Designing a minibinder against a Helicobacter arsenate reductase family protein

The target is an arsenate reductase family protein from an unclassified Helicobacter, or possibly one domain of it.

Target sequence: MQETLSIYGIKNCNTMKKAFDFLESKGVPFVFIDYKKIPPSKEFLKEVLKDVSIDILLNKKGTTYKTLDSKPSTQEEILEFLCQKPSAIKRPLVKYQGRFYIESLENILQGP

Starting binder, 78 residues: GEEEEEERELLRLARRELYRYLREQYGLREGDEENLRARVVRREFSPSKNRYIFEFEFRFNGKPREFEIIYFVRRRRQ

Predicted complex (target, then binder):
């Protein structure tokens, strides 16, 4: 059986709703993984970093990051922060065919 | 019936996806799923959206966790 597309994020989010609606419109089966139910580990995020730069993965424009009194600066500090506050992970994170992406689903489904 | 068989098959697939995700995320080895007691606590089919939702409750590192899988199934039928 082929590997199913996995999409990661927070369920109550307009960005995630749009992603679900897009996948539905294309008839693409997927698995949604809710960070609030299964928080990411540092090990998971390090695997993501093999494909997605840390500057993209950390959502600096969201309120979770902007409201910090002291912002994480090193990679380890950022990963620890994202594990504790996964709402600050840029959404949606997609795993497809063995690779992680943070980009439009349209581009991901079209391939290279 | 056929609907119950489809649900059972998709539930097996959903459980397998849970174990795959946990293996990748937390470093569980193949076979460690025997020690993972995931109980399905919700199963829902939406005919208008052609999707199943399965929700699992399980314990991981001594803490209760929940996992939700949404399978969007393609109608094959005729």
């Amino acid at each position: 059986m082929q590997e199913t597309l996995s999409i990661y994020g927070i369920k109550n989010c307009n960005t995630m709703k749009k992603a679900f609606d897009f996948l539905e419109s294309k008839g693409v089966p997927f698995v949604f993984i809710d960070y609030k139910k299964i928080p990411p580990s540092k090990e998971f995020l390090k695997e993501v970093l093999k494909d997605v730069s840390i500057d993209i993965l950390l959502n600096k424009k969201g309120t979770t990051y902007k409201t910090l009194d002291s912002k994480p600066s090193t990679q380890e500090e950022i990963l620890e922060f994202l594990c504790q506050k996964p709402s600050a992970i840029k959404r949606p994170l997609v795993k497809y065919q063995g690779r992680f992406y943070i980009e439009s689903l349209e581009n991901i489904l079209q391939g290279p | 019936g056929e609907e119950e068989e489809e649900e059972r098959e998709l539930l097996r697939l959903a459980r397998r996806e849970l174990y795959r995700y946990l293996r990748e995320q937390y470093g569980l080895r193949e076979g460690d799923e025997e020690n993972l007691r995931a109980r399905v606590v919700r199963r829902e089919f939406s005919p208008s959206k052609n999707r199943y939702i399965f929700e699992f409750e399980f314990r991981f590192n001594g803490k209760p966790r929940e996992f939700e899988i949404i399978y969007f199934v393609r109608r094959r039928r005729q």

The site on the target includes a strand from Phe30 to Ile33, its flanking loops and parts of nearby helices. All structures and outcomes here are computed, with a prediction rather than an experiment deciding each comparison. Mutations always refer to the binder, and each mutant is built on the running best, initially the starting design.

Problem: Would Arg16Tyr + Gln25Trp + Phe72Val strengthen the binder's predicted grip on the target? The starting design has no reliable placement, so its residues have no assignable contacts.

Solution: No, predicted binding stays roughly where it was. With these changes in the binder's helix and third strand, its placement remains uncertain.

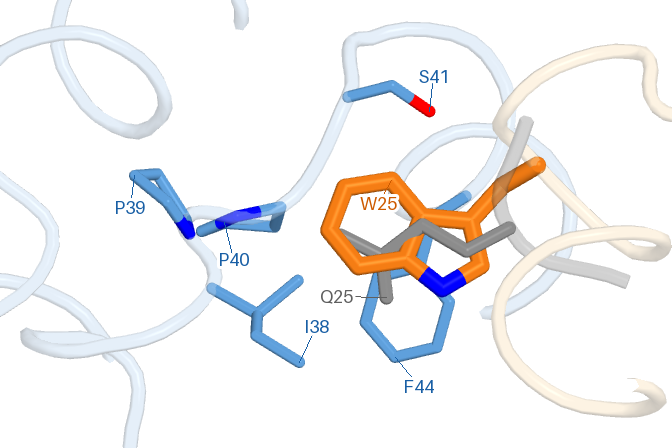
Gln25Trp near target Ile38 and Phe44, with the old side chain gray, the new one orange and target residues blue. Throughout, dashed lines are the polar contacts of just the one model drawn; the discussion ignores those that don't recur across predictions.

Problem: Could Gln25Arg + Phe72Leu + Arg74Phe, in the helix, third strand and a loop, weaken the modelled interaction?

Solution: Unlikely; it is expected to stay similar. Again, no dependable arrangement emerges to interpret.

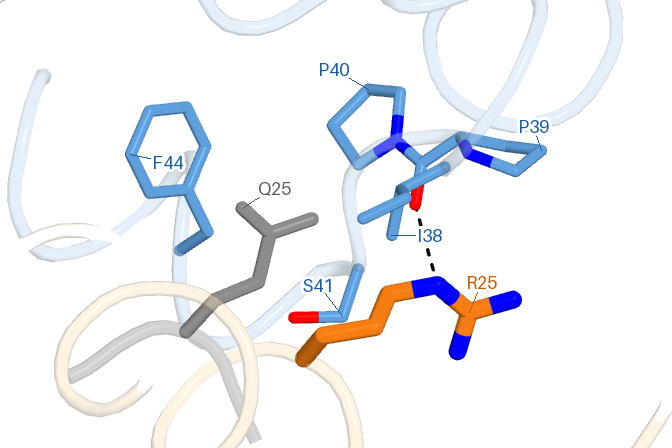
Gln25Arg with target Ile38 to Ser41 and Phe44.

Problem: Assume Glu24Asn + Gln25Lys + Glu55Asp are introduced into the helix and second strand. Is binding predicted to drop?

Solution: No, it is predicted to stay level. These exchanges among polar residues leave the binder without a settled position.

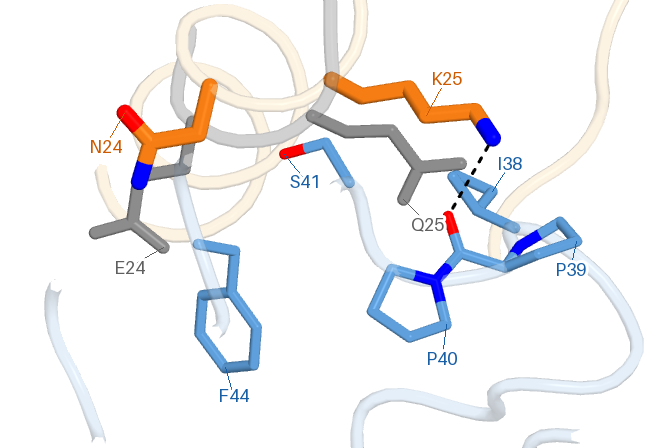
Gln25Lys and Glu24Asn near target Ile38 and Phe44, with the old binder laid onto the new pose.

Problem: What is the net effect of Tyr21Phe + Lys49Arg + Phe72Tyr, in the helix, a loop and the third strand?

Solution: No net effect is predicted, although a defined pose appears. Binder Phe21 rests against target Tyr8, Ile33 and Ile38, Tyr72 meets target Glu24 and Phe30, and Arg49 grazes that same glutamate. The mutations are not kept.

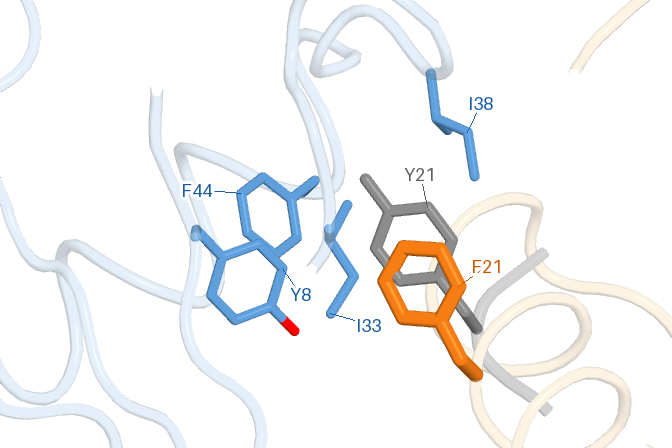
Tyr21Phe with target Tyr8, Ile33, Ile38 and Phe44.

Problem: Could Arg16Val + Lys49Leu + Glu55Ala, which makes three charged residues nonpolar, cost the binder some of its predicted grip?

Solution: Yes, the predicted grip loosens. Neither design has a trustworthy placement, so contacts cannot say why.

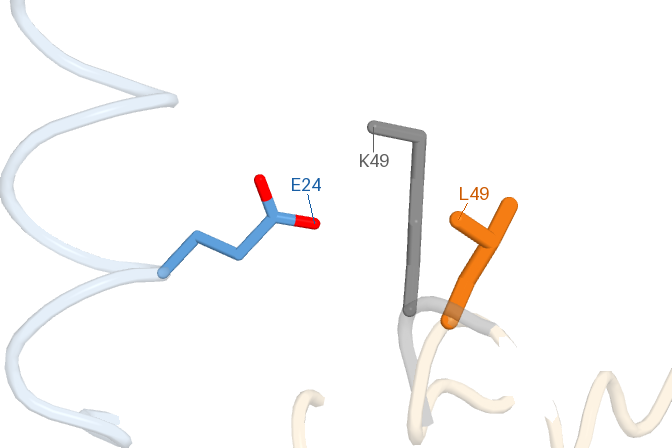
Lys49Leu with target Glu24.

Problem: Is the Gln25Glu + Glu66Gln + Phe72Leu mutant predicted to bind less well than the running best?

Solution: Yes, its predicted binding is weaker. A negative charge moves from the third strand to the helix, but no reliable pose explains the loss.

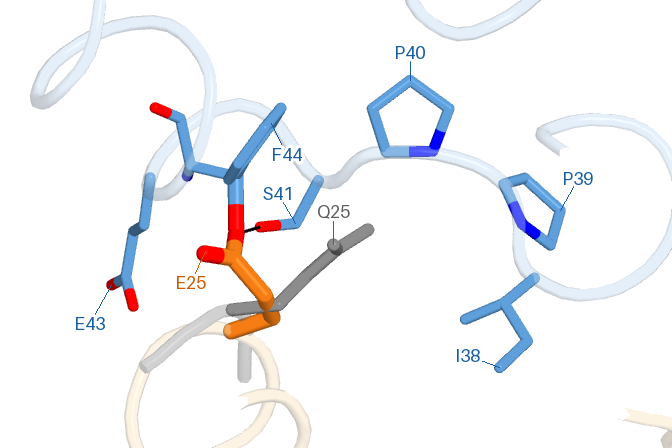
Gln25Glu with target Ile38, Glu43 and Phe44.

Problem: Would Tyr21Phe + Gln25Phe + Ile69Val, in the helix and third strand, strengthen the modelled grip?

Solution: Yes, predicted binding strengthens greatly, and this mutant becomes the running best. In a well-defined pose, Phe21 lies against target Ile33 and Ile38, Phe25 against target Ile38 and Phe44, and Val69 against target Val31. The two rings, a helical turn apart, probably bury a shared hydrophobic patch. No single mutation can take the credit, and Phe21 brings no gain in its earlier combination.

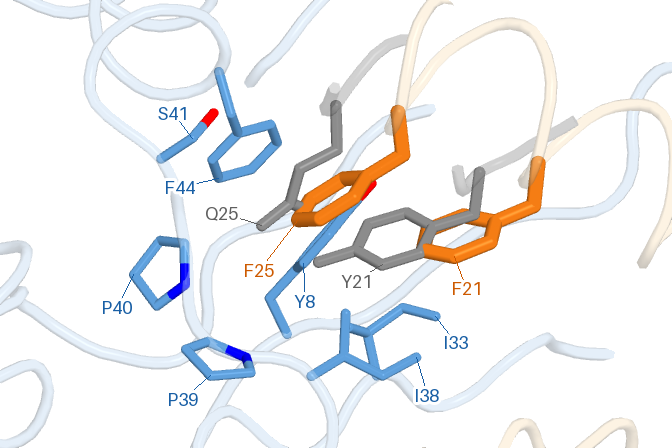
Gln25Phe and Tyr21Phe with target Tyr8, Ile33, Ile38 and Phe44.

Problem: Could Phe21Tyr + Pro64Ile + Tyr71Val weaken the modelled interaction? Phe21 contacts target Ile33 and Ile38, Pro64 brushes target Lys37, and Tyr71 covers target Pro29.

Solution: Yes, it is predicted to weaken sharply, and the pose becomes uncertain. A hydroxyl may be costly to bury among isoleucines, while valine may cover the proline less well than a ring.

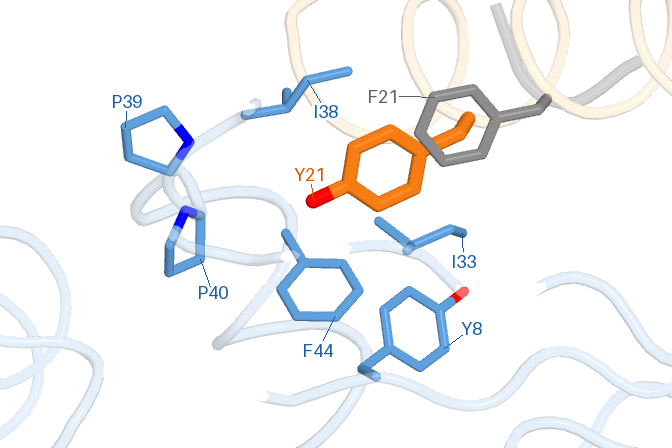
Phe21Tyr with target Tyr8, Ile33, Ile38 and Phe44.

Problem: Assume Glu17Met + Glu66Gln + Val69Ile are introduced. Glu17 hydrogen-bonds to target Thr4, Glu66 lies against target Lys37, and Val69 meets target Val31. Is binding predicted to drop?

Solution: Yes, it is predicted to drop steeply, with no clear placement left. Methionine cannot reproduce glutamate's hydrogen bond and isoleucine may crowd the target strand, though these possible causes cannot be separated.

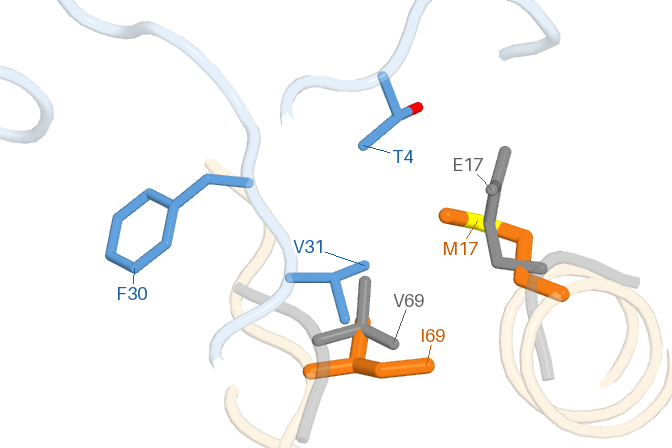
Glu17Met and Val69Ile with target Thr4, Phe30 and Val31.

Problem: What is the net effect of Phe25His + Arg65Tyr + Ile70Val? Phe25 contacts target Ile38 and Phe44, Arg65 contacts target Ile38 and Pro39, and Ile70 meets target Phe30 through packing and a backbone hydrogen bond.

Solution: A large net loss is predicted. Tyr65 and Val70 keep the old contacts, while His25 retains only target Phe44 and binder Tyr26 settles against target Ile38. The smaller, more polar histidine probably suits this patch less well.

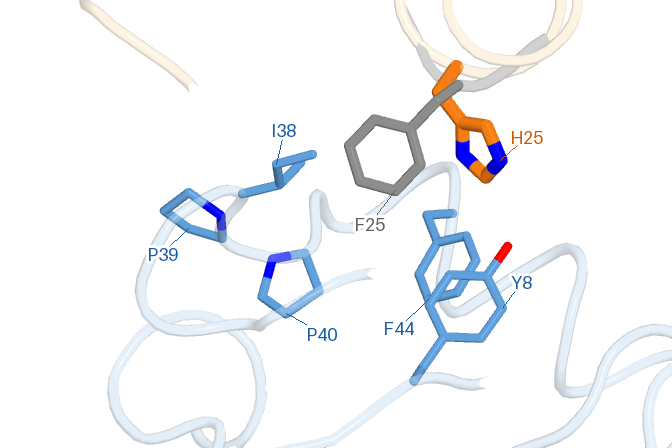
Phe25His with target Tyr8, Ile38 and Phe44.

Problem: Could Arg20Phe + Glu66Ala + Phe72Asn cost some predicted grip? Arg20 skims target Glu3, Glu66 meets target Lys37, and Phe72 spans target Glu24, Gly27, Val28 and Phe30.

Solution: Yes, the modelled grip loosens greatly. Phe20 only grazes target Lys95, Ala66 keeps its lysine contact, and Asn72 hydrogen-bonds to the backbone of target Val28 but leaves Gly27. Among other shifts, binder Glu17 loses target Thr4 and Phe25 loses target Ile38, suggesting a less favorably seated helix.

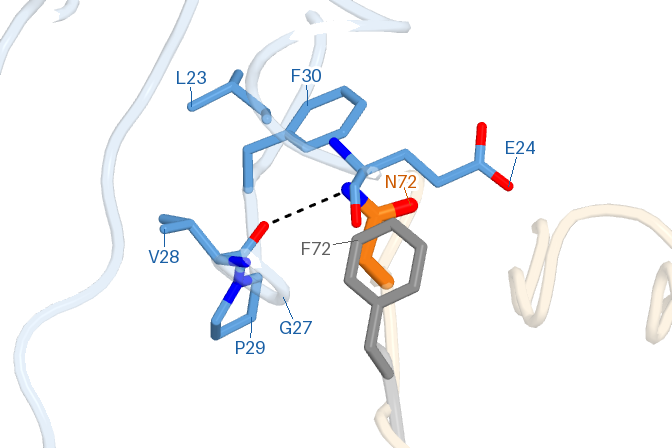
Phe72Asn with target Glu24, Gly27, Val28 and Phe30.

Problem: Is Leu13Phe + Lys49Tyr + Ile70Thr expected to bind less well than the running best? Leu13 has no steady contact, Lys49 forms a salt bridge with target Glu24, and Ile70 pairs with target Phe30.

Solution: Yes, far less well in the prediction, which no longer places the binder reliably. Tyrosine's inability to supply the positive charge may contribute.

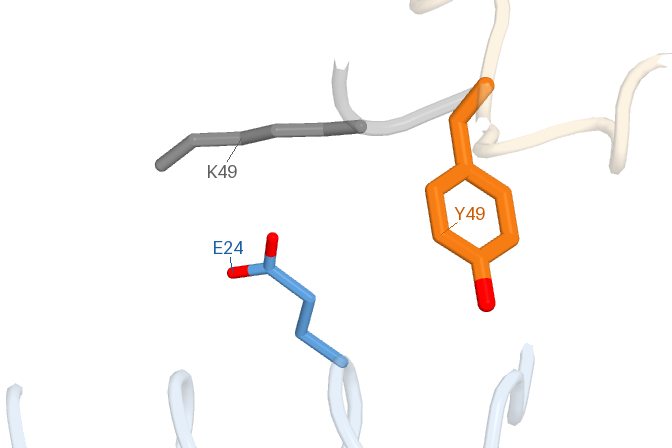
Lys49Tyr with target Glu24, the mutant laid onto the earlier design's pose.

Problem: Would Leu13Arg + Phe25His + Ile70Thr strengthen the modelled grip? Leu13 lacks a steady partner, Phe25 touches target Ile38 and Phe44, and Ile70 touches target Phe30.

Solution: No, the predicted grip weakens. Arg13 finds no steady partner either, and Thr70 preserves the packing and backbone bond. His25 hydrogen-bonds to target Tyr8 but again loses Ile38, so the new bond may not repay the lost hydrophobic contact.

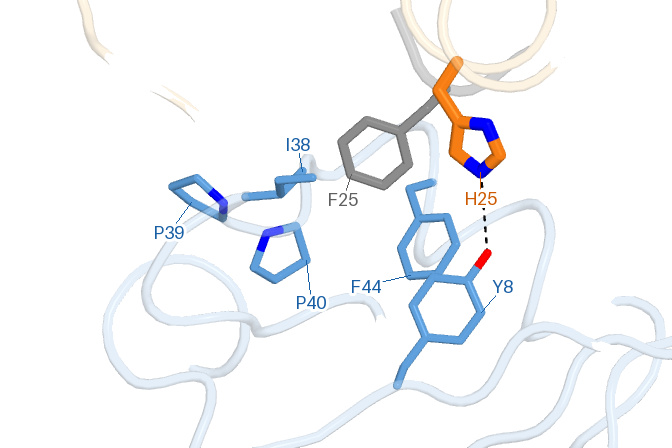
Phe25His with target Tyr8, Ile38, Pro39, Pro40 and Phe44.

Problem: Could Arg20Tyr + Phe25Arg + Phe67Tyr weaken the predicted interaction? Arg20 brushes target Glu3, Phe25 covers target Ile38 and Phe44, and Phe67 covers target Val31 and Ile33.

Solution: Yes, it is expected to weaken severely, and the placement becomes unreliable. Bringing a charge and a hydroxyl onto hydrophobic surface is a plausible cause.

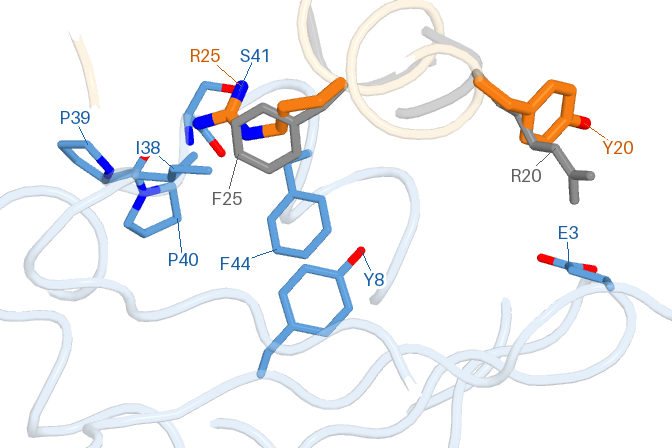
Phe25Arg and Arg20Tyr with target Glu3, Ile38 and Phe44, the mutant laid onto the earlier design's pose.

Problem: Assume Tyr26Arg + Glu55Ser + Glu66Arg are introduced. Tyr26 and Glu55 lightly touch target Ile38 and Lys11 respectively, and Glu66 meets target Lys37. Is binding predicted to drop?

Solution: Yes, it is predicted to drop a long way. Both light contacts vanish, and binder Arg65 leaves target Ile38 and Pro39, although binder Glu17 and Phe67 gain contacts. Arg66 lies against target Lys37, where like charges may repel.

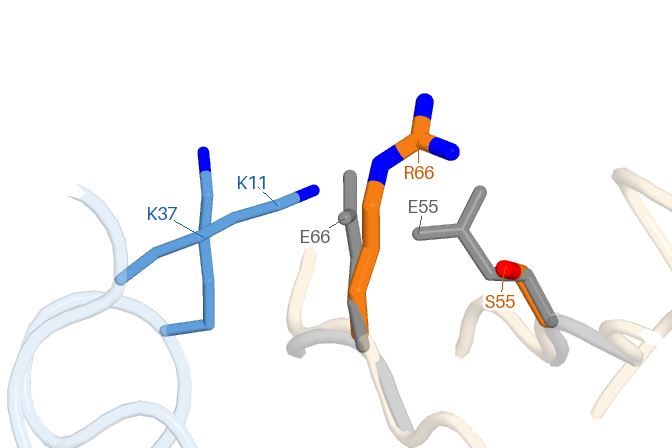
Glu66Arg and Glu55Ser with target Lys11 and Lys37.

Problem: What is the net effect of Lys49Glu + Glu55Ile + Glu68Asp? Lys49 forms a salt bridge with target Glu24, and Glu68 forms one with target Lys11, which binder Glu55 also skims.

Solution: A large net loss is computed. Glu49 faces a like charge, and Ile55 has no steady contact. Asp68 keeps a backbone bond to target Phe32 and packs against it, but seems too short to reach the lysine. Losing both salt bridges probably matters most.

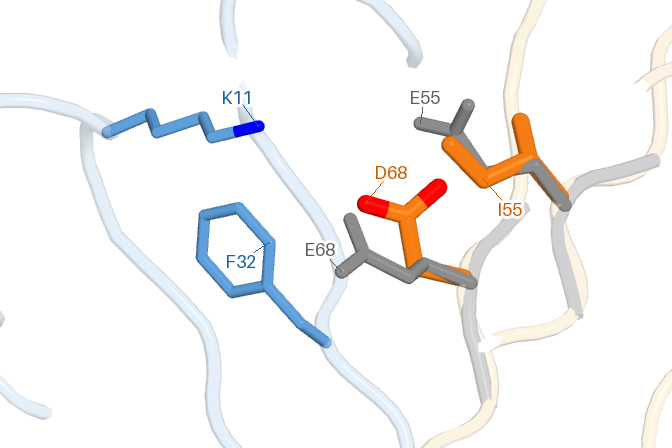
Glu68Asp and Glu55Ile with target Lys11 and Phe32.

Problem: Could Gly1Ser + Val41Ile + Ile70Val cost some predicted grip? Of the old residues, only Ile70 has a steady partner, target Phe30.

Solution: No, the predicted grip tightens, and this mutant becomes the running best. Val70 keeps the packing and backbone bond, while Ser1 and Ile41 make no steady contact. The contacts do not explain the gain, and Val70 also appears in an earlier losing combination.

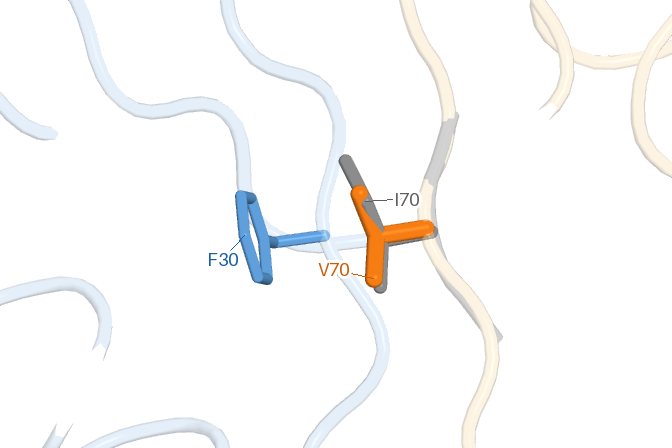
Ile70Val with target Phe30.

Problem: Is Leu13Arg + Glu17Asp + Tyr26Phe predicted to bind less well than the running best? Leu13 has no steady partner, Glu17 hydrogen-bonds to and packs against target Thr4, and Tyr26 grazes target Ile38.

Solution: Yes, it is predicted to bind far less well. Arg13 and Asp17 both hydrogen-bond to target Thr4, and Phe26 keeps its light contact. However, Asp17 shifts its packing to target Val31, and binder Glu68 stops packing against target Phe32. An extra hydrogen bond may not compensate for an altered fit.

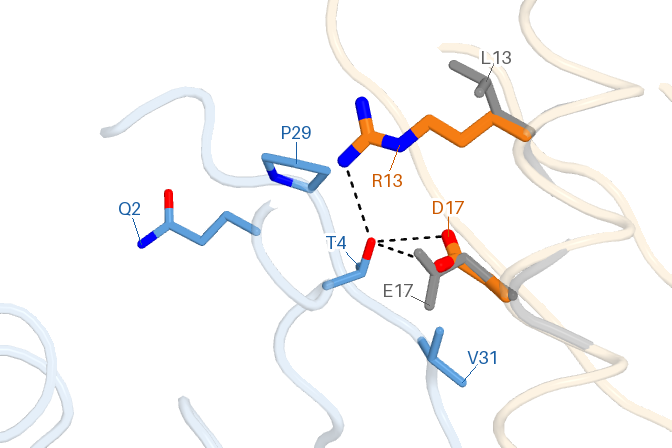
Glu17Asp and Leu13Arg with target Gln2, Thr4, Pro29 and Val31.

Problem: Would Arg20Gln + Lys49Leu + Glu68Asn strengthen the modelled grip? Arg20 now rests against target Glu3, while Lys49 and Glu68 form salt bridges with target Glu24 and Lys11.

Solution: No, the predicted grip weakens greatly, and the pose is no longer dependable. All three replacements are neutral, so lost charge pairing is a likely reason.

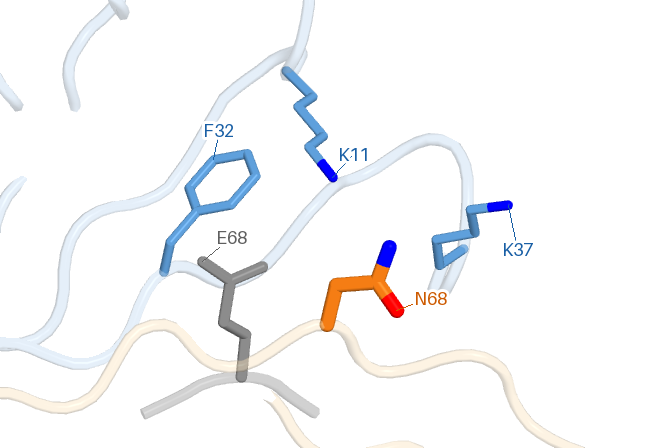
Glu68Asn with target Lys11, Phe32 and Lys37.

The best design overall carries Tyr21Phe + Gln25Phe + Ile69Val together with Gly1Ser + Val41Ile + Ile70Val. It has a confidently modelled interface and is predicted to bind far better than the start.

Final sequence: SEEEEEERELLRLARRELYRFLREFYGLREGDEENLRARVIRREFSPSKNRYIFEFEFRFNGKPREFEVVYFVRRRRQ

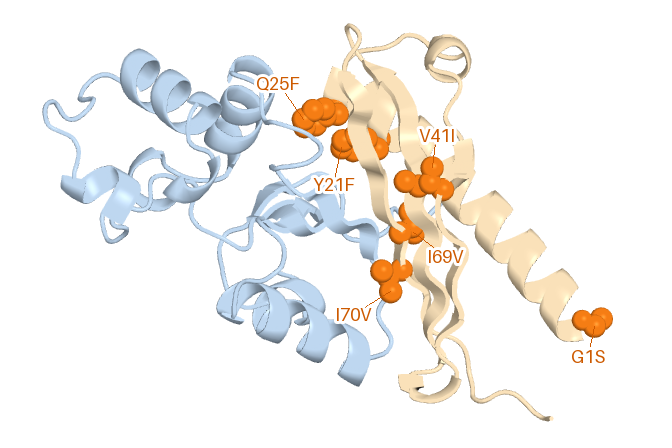
The final complex, with the target pale blue, the binder pale orange and side chains that differ from the start as orange spheres.

Against this target, the predictions favor a binder that pairs with the target's strand and covers the hydrophobic surface beside it. Because the mutations come in groups, preferences at single positions are inferences. Binder Glu68 and Val70 make backbone hydrogen bonds with target Phe32 and Phe30. Around them, the favored strand has a small hydrophobic residue, Val69, on target Val31, and aromatic rings at 67, 71 and 72 over the target stretch from Gly27 to Ile33. On the helix, the predictions favor phenylalanines at 21 and 25 together, covering target Ile33, Ile38 and Phe44.

Around this core, they favor complementary polar side chains with enough reach: Lys49 for target Glu24, Glu68 for target Lys11, Glu66 beside target Lys37, and Glu17 for target Thr4. The binder's own Glu24 also forms a salt bridge with target Lys95. The changes they disfavor are adding polarity at binder positions 21, 25 or 67, neutralizing or reversing the charges at 49, 66 or 68, and shortening the glutamates at 17 or 68.